Researcher: The target is a flowering-plant protein containing a transcriptional coactivator p15 (PC4) C-terminal domain.

Target sequence: MWRKGKRYGGDSGAGFSAQPAKFAKTDSDDGSGDIVVCELSKGRRVTVRNWQGRIVVDIREFYFKDGKELPGKKGISLPLDQWEVLRDHIDEINEAVMENA

Starting minibinder, 83 residues: PSPAAIEGARKMAAALIAYKNGRPREAARLLRETKMTFTDEGVPEDEFTDQDLRDILSLFYEFVIYLADQKAIATGKLPPKNQ

The predicted pose of the binder on its target:
């Protein structure tokens, strides 16, 4: 007697659960699990990512190659303590820049 | 926040000021002194051209503006965007 229990679920790794974050359509093919926060301008993004075992806020240029946007070398990664200072003082920083430029 | 993080933030602001005042070499020097990671920790600044550093400063300036705008939205001083 033969029993059959078959699956049907897609088990591809490409389903990195970016479903509700379809607005993260610009995630890289690396599938690193980076969280795209926003696009500052064309080819410039803010993501939250794991960098060497730490959470960082990453601000980075992306370049276009073969119909894909790939992360470039130009960017800044902020560890959480530096991010917190920037966040908490953003108005002061912006005003200082605007007044002295 | 550590004293190093506070000093890093202050140097980033100074770098942006120098950048906007047309002093890209001074801005680049200040950016390097923040010890913020460009690609990985401890990368010597001479791996980036002066133009690369200007691009990074321009990018970071856009981020500062974005953050200031988001805070103003959250505190009710700007209307939310649909973007």
């Amino acid at each position: 007697m033969w029993r059959k229990g078959k699956r049907y679920g897609g088990d591809s790794g490409a389903g990195f659960s970016a479903q509700p974050a379809k607005f993260a359509k610009t995630d890289s093919d690396d599938g690193s699990g980076d969280i795209v926060v926003c696009e500052l301008s064309k080819g410039r993004r803010v993501t939250v990512r794991n960098w060497q075992g730490r959470i960082v806020v990453d601000i980075r240029e992306f370049y276009f190659k073969d119909g894909k946007e790939l992360p470039g070398k130009k960017g800044i990664s902020l560890p959480l303590d530096q991010w917190e200072v920037l966040r908490d003082h953003i108005d002061e920083i912006n005003e200082a820049v605007m007044e002295n430029a | 926040p550590s004293p190093a993080a506070i000093e890093g933030a202050r140097k980033m602001a100074a770098a942006l000021i120098a950048y906007k005042n047309g002093r890209p070499r001074e801005a680049a020097r200040l950016l390097r002194e923040t010890k913020m990671t460009f690609t990985d920790e401890g990368v010597p600044e001479d791996e980036f051209t002066d133009q690369d550093l200007r691009d990074i400063l321009s990018l970071f300036y856009e981020f500062v503006i974005y953050l200031a705008d988001q805070k103003a939205i959250a505190t009710g001083k700007l209307p939310p965007k649909n973007q």

How does the binder sit?

Modeller: The structures and binding changes all come from computation on predicted interfaces, not from measurement. Binder helix 3 lays Leu59, Phe60, Phe63 and Leu67 across a hydrophobic surface that includes target Ile59, Ile76, Trp83 and Leu86, with salt bridges around it. Helix 1 rests along the target's helical stretch from Gln82 to Asn100, and a binder strand pairs with the backbone of target Ser77. Each variant is compared with the template, the best design so far.

Researcher: Does the p.Leu59Tyr and p.Glu62Tyr variant retain, exceed or fall short of the template's binding?

Modeller: It is predicted to fall short. In helix 3, Tyr59 hydrogen-bonds to target Glu61 but leaves target Ile59. Tyr62 loses glutamate's salt bridge to target Arg44 and hydrogen bond to Ser41. Either substitution could be responsible.

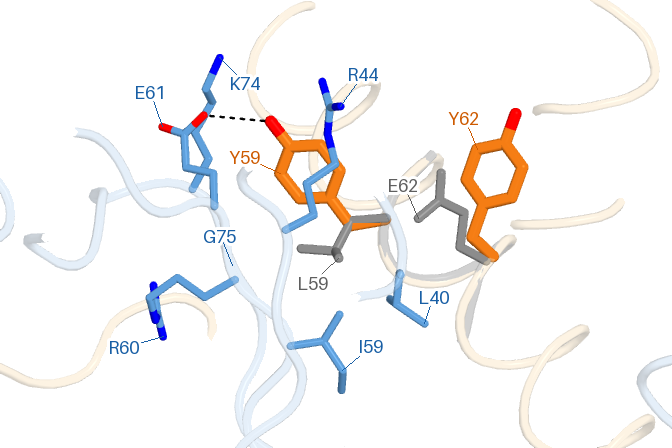
p.Leu59Tyr and p.Glu62Tyr near target Arg44, Ile59 and Glu61, with old side chains gray, new ones orange and target residues blue. Throughout, dashed lines are the polar contacts of just the one model drawn; the discussion ignores those that don't recur across predictions.

Researcher: Is p.Ser58Gln with p.Tyr66Met harmful or helpful?

Modeller: Neither, as modelled, so the template stays. Gln58 gives up serine's hydrogen bond to target Arg44, while Met66 keeps target Leu40 but loses Cys38. Those lost helix 3 contacts seem dispensable.

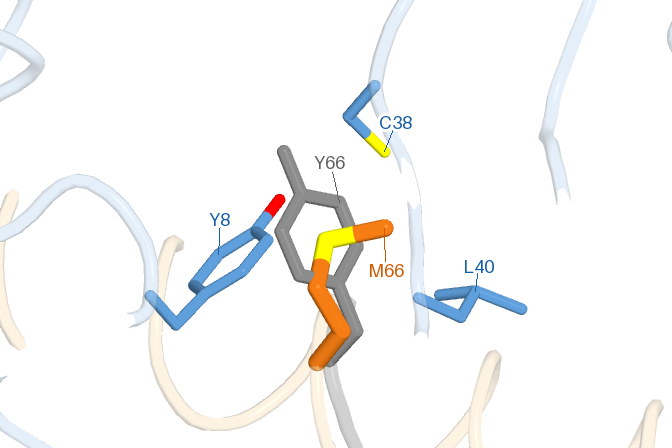
p.Tyr66Met near target Cys38 and Leu40, with the old binder overlaid on the new pose.

Researcher: Say we introduce p.Phe38Asp and p.Asp40Val. Gain, loss or no real change?

Modeller: A predicted gain, and both enter the template. On the strand, Asp38 loses phenylalanine's contact with target Ile76, but position 40 goes from grazing target Trp51 to resting against Arg60. Binder Met36 also adds a backbone hydrogen bond to target Ser77. These additions may outweigh the loss.

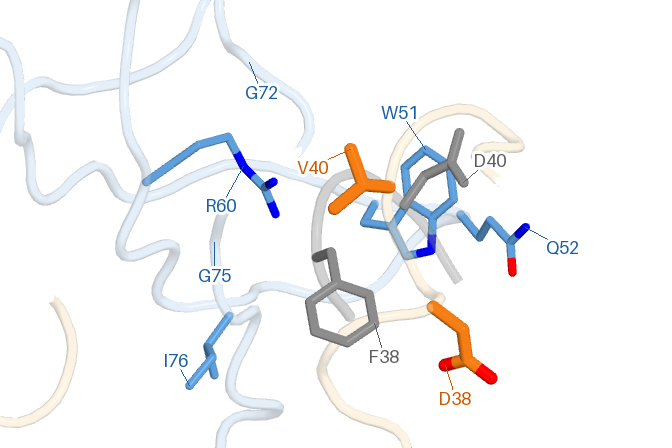
p.Phe38Asp and p.Asp40Val near target Trp51, Arg60 and Ile76.

Researcher: After p.Phe48Tyr and p.Pro80Val, does binding go down?

Modeller: No, predicted binding stays level, and neither is kept. Both lie in loops. Tyr48 still lies against target Lys73 and adds a hydrogen bond to its backbone, without evident benefit. Position 80 has no lasting target contact either way.

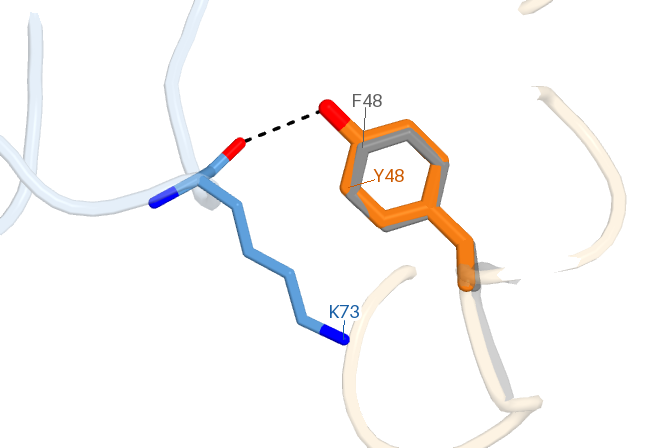
p.Phe48Tyr beside target Lys73.

Researcher: What is the effect of p.Lys35Gly with p.Leu59Met?

Modeller: Positive, in the prediction, and both are carried forward. Gly35 brushes target Pro79, where lysine makes no stable contact. Met59 trades target Ile59 for Glu61 and Lys74, and helix 1 gains contact with target His89. Glycine may let its loop settle differently, but this pair cannot separate the effects.

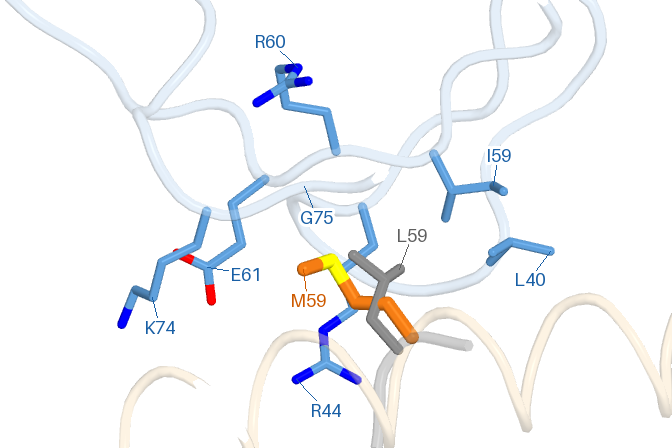
p.Leu59Met among target Arg44, Ile59, Glu61 and Lys74.

Researcher: Does p.Ala5Glu retain, exceed or fall short of the template's binding?

Modeller: It retains it, by computation, and is not adopted. In helix 1, glutamate leans on target Val85, which alanine only skims, while binder Pro1 and Ile56 each lose some contact.

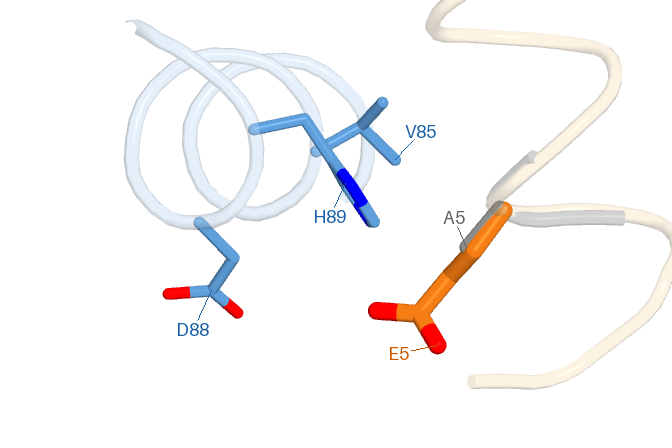
p.Ala5Glu near target Val85, Asp88 and His89, with the old binder overlaid on the new pose.

Researcher: Are p.Leu31Trp and p.Val64Trp together harmful or helpful?

Modeller: Very harmful to predicted binding. Position 31, in helix 2, still touches target Ile76. Position 64, in helix 3, moves from target Ile90 to Ile93 and Asn94, and its neighbour Phe63 loses target Leu86. The added bulk plausibly disturbs the hydrophobic core, though either tryptophan could contribute.

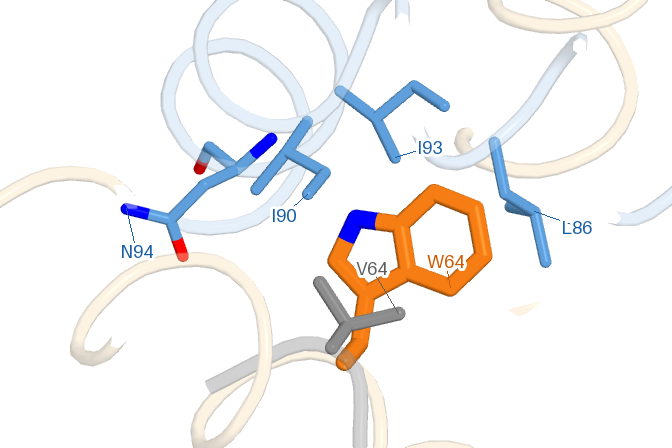
p.Val64Trp among target Leu86, Ile90, Ile93 and Asn94.

Researcher: Suppose we make p.Asp55Glu and p.Ile56Gln. Gain, loss or no real change?

Modeller: A computed loss. In helix 3, Glu55 loses aspartate's salt bridge to target Lys74 yet stays near the like-charged target Glu61. Gln56 keeps isoleucine's neighbours and hydrogen-bonds to the backbone of target Gly75, but its amide may suit nonpolar target Ile76 poorly.

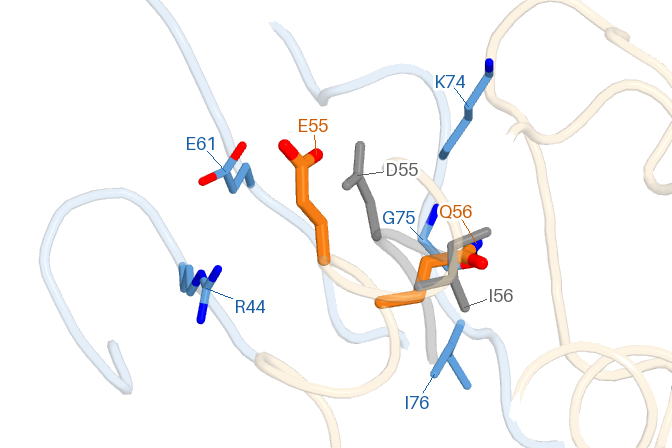
p.Asp55Glu and p.Ile56Gln near target Glu61, Lys74, Gly75 and Ile76.

Researcher: With p.Asp55Leu and p.Ile56Met, does binding drop?

Modeller: Yes, it is expected to drop. Met56 touches the same residues as isoleucine. Leu55 removes the charge beside target Glu61 but also the bridge to target Lys74. Both variants at these positions lose that bridge, suggesting it matters.

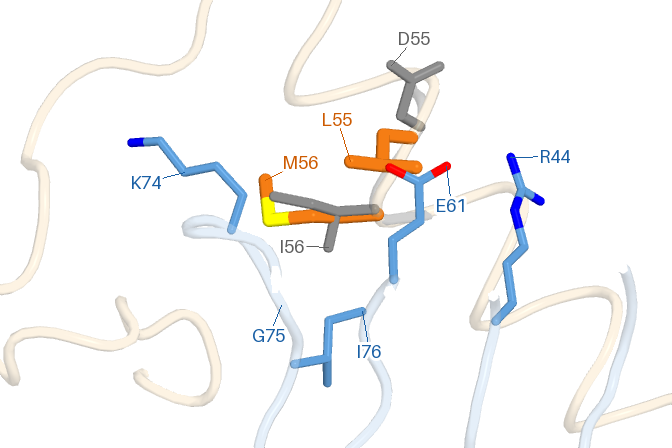
p.Asp55Leu and p.Ile56Met near target Glu61, Lys74 and Ile76.

Researcher: What is the effect of p.Gly8Ala with p.Thr39Glu?

Modeller: Negative, as modelled. Position 8, in helix 1, stays at the fringe. On the strand, Thr39 nestles against target Arg60 and Lys73, whereas glutamate only grazes target Trp51 and Gln52. That lost packing is a plausible cause.

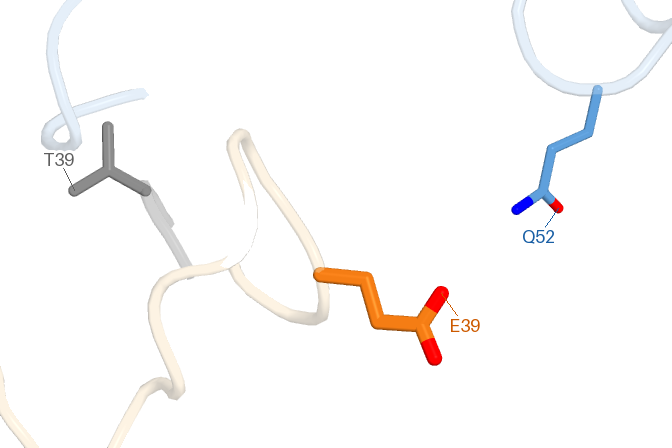
p.Thr39Glu near target Gln52, with the old binder overlaid on the new pose.

Researcher: Does p.Ser58Tyr with p.Phe63Thr match, exceed or fall short of the template?

Modeller: Its predicted binding falls far short. Phe63 fills a pocket of target Leu40, Val46, Val57, Ile59, Trp83 and Leu86, while threonine reaches only Ile59 and Trp83. Tyr58 loses the hydrogen bond to target Arg44, but so does the tolerated Gln58, making the underfilled pocket the likelier cause.

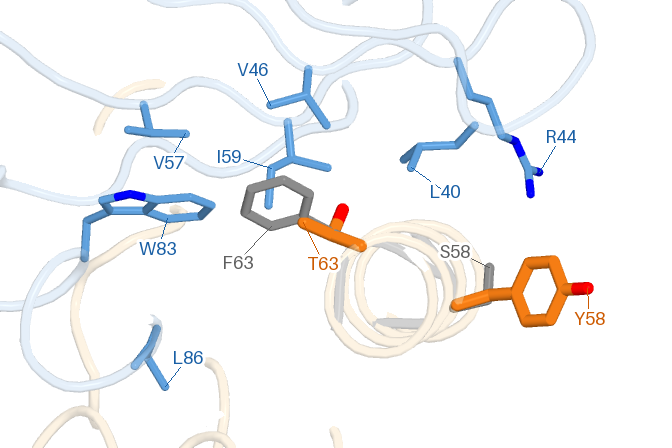
p.Ser58Tyr and p.Phe63Thr among target Arg44, Val46, Ile59, Trp83 and Leu86.

Researcher: Is p.Asp38Phe with p.Ile65Met harmful or helpful?

Modeller: Helpful, by prediction, and both join the template. Phe38 again presses on target Ile76, which aspartate hardly reaches, and binder Thr39 and Glu41 gain backbone hydrogen bonds to target Gly75 and Lys73. In helix 3, Met65 reaches target Met98, unlike isoleucine. Longer strand pairing and added hydrophobic contact may both help.

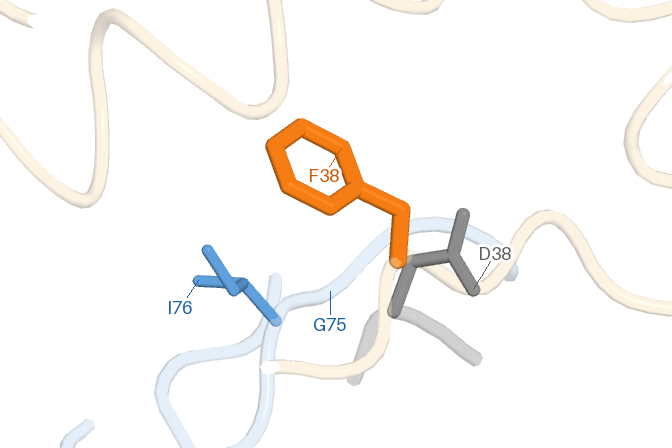
p.Asp38Phe near target Gly75 and Ile76, with the old binder overlaid on the new pose.

Researcher: Say we introduce p.Ala5Glu and p.Glu26Val. Gain, loss or no real change?

Modeller: No real change is predicted, so the template stands. Ala5 skims target Val85 and His89, while Glu5 approaches the like-charged target Asp88 with no apparent penalty. Position 26, in helix 2, remains off the interface.

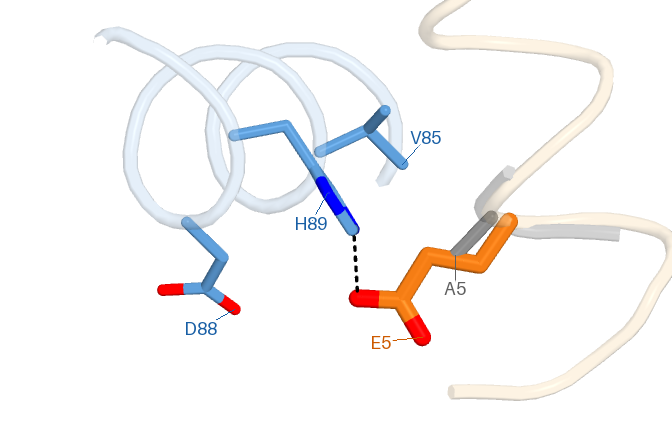
p.Ala5Glu near target Val85, Asp88 and His89.

Researcher: After p.Ile17His and p.Lys71Tyr, does binding go down?

Modeller: Yes, modelled binding goes down. In helix 1, His17 keeps target Asn100 but loses Val97. In helix 3, Tyr71 lies against target Ile90 and Asp91 but cannot replace lysine's salt bridge to Asp91. Either loss could matter.

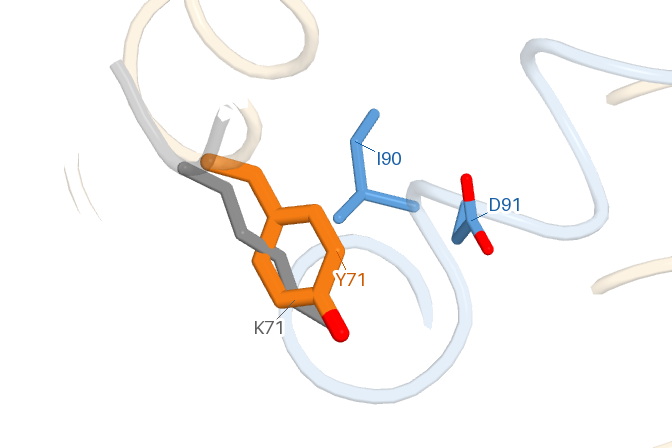
p.Lys71Tyr beside target Ile90 and Asp91.

Researcher: How do p.Ile17Glu and p.Asn82His affect binding?

Modeller: Negatively, in the prediction. Binder position 82, in the tail, makes no persistent contact either way. Glu17, like histidine, keeps target Asn100 and loses Val97, suggesting that this valine prefers an aliphatic partner.

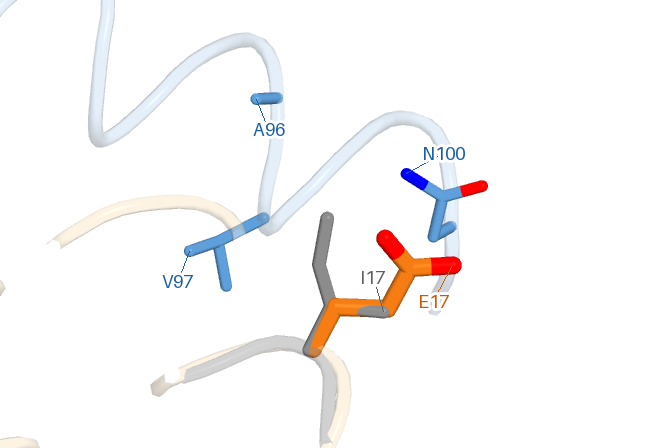
p.Ile17Glu near target Ala96, Val97 and Asn100.

Researcher: Does p.Met36Asn with p.Ile56Thr retain, exceed or fall short of the template's binding?

Modeller: It is computed to fall short. Loop residue Asn36 exchanges contact with target Leu78 for hydrogen bonds to target Ser77 and Gln82. Thr56 leaves target Lys74 and bonds to the Gly75 backbone. Hydrogen bonds seem a poor substitute for packing here, although the pose also shifts, which blurs the cause.

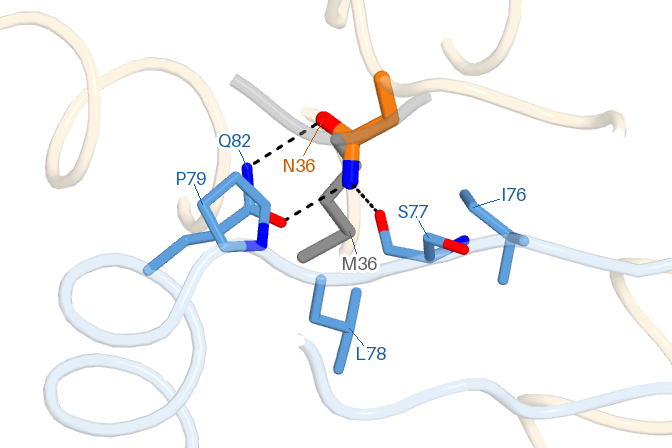
p.Met36Asn among target Ile76, Ser77, Leu78 and Gln82.

Researcher: Is p.Ser58Gly with p.Glu62Asp harmful or helpful?

Modeller: Roughly neutral, as predicted, and neither is kept. Gly58 loses the hydrogen bond to target Arg44. The shorter Asp62 gives up target Leu40 and Ser41 but preserves the salt bridge to Arg44. Set beside Tyr62, this suggests that the charge matters most.

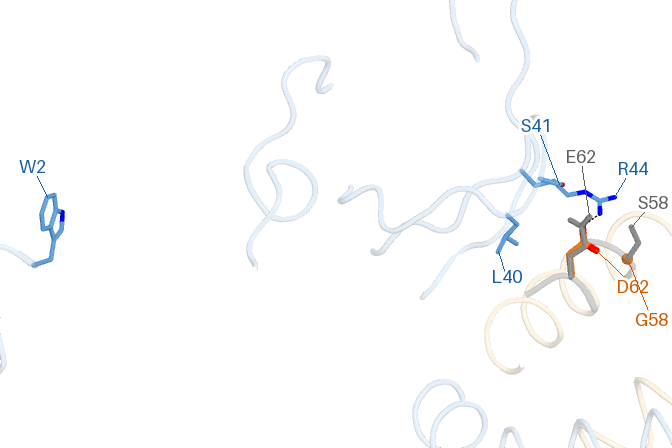
p.Ser58Gly and p.Glu62Asp near target Leu40, Ser41 and Arg44.

Researcher: Suppose we make p.Met59Leu. Gain, loss or no real change?

Modeller: A predicted gain, and it becomes the template. Leucine keeps target Arg44, Ile59 and Arg60 while dropping Glu61 and Lys74, so its compact, branched shape may fit better despite the shorter reach. This also hints that p.Lys35Gly accounts for the gain when paired with p.Leu59Met.

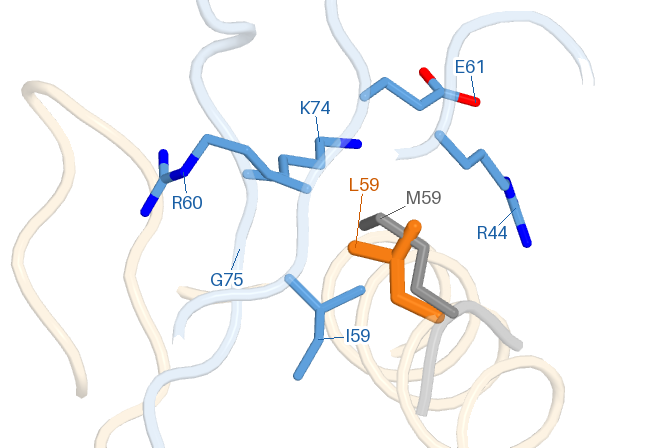
p.Met59Leu among target Arg44, Ile59, Arg60, Glu61 and Lys74.

Researcher: Which design is best overall?

Modeller: That one. It differs from the start by p.Lys35Gly, p.Asp40Val and p.Ile65Met, with Phe38 and Leu59 restored. Its predicted binding is far better than the start's, and its interface is modelled with confidence.

Final sequence: PSPAAIEGARKMAAALIAYKNGRPREAARLLRETGMTFTVEGVPEDEFTDQDLRDILSLFYEFVMYLADQKAIATGKLPPKNQ

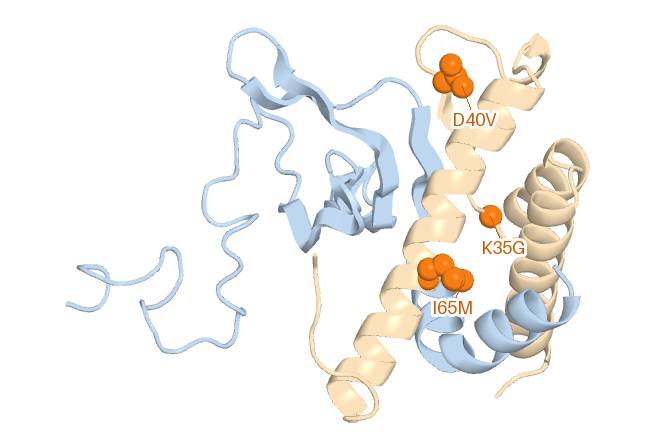
The final complex, with the target pale blue, the binder pale orange and side chains that differ from the start as orange spheres.

Researcher: What does this target want from a binder?

Modeller: The predictions favor a closely fitted hydrophobic face on helix 3: a large aromatic at 63, leucine at 59, modest aliphatic side chains at 56 and 64, and methionine at 65 reaching target Met98. Around it, they favor binder Asp55 against target Lys74, an acid at 62 against target Arg44, and binder Lys71 against target Asp91.

They also favor backbone pairing along target Lys73 to Ser77, supported by binder Gly35, Met36, Phe38, Thr39 and Val40, plus an aliphatic residue at 17 for target Val97. Binder positions 5, 26, 48, 58, 66 and 80 tolerate some change. Most of these preferences are inferred from paired substitutions, but they argue against shrinking Phe63, crowding the core with tryptophan, breaking those salt bridges, or trading hydrophobic packing for polar contacts.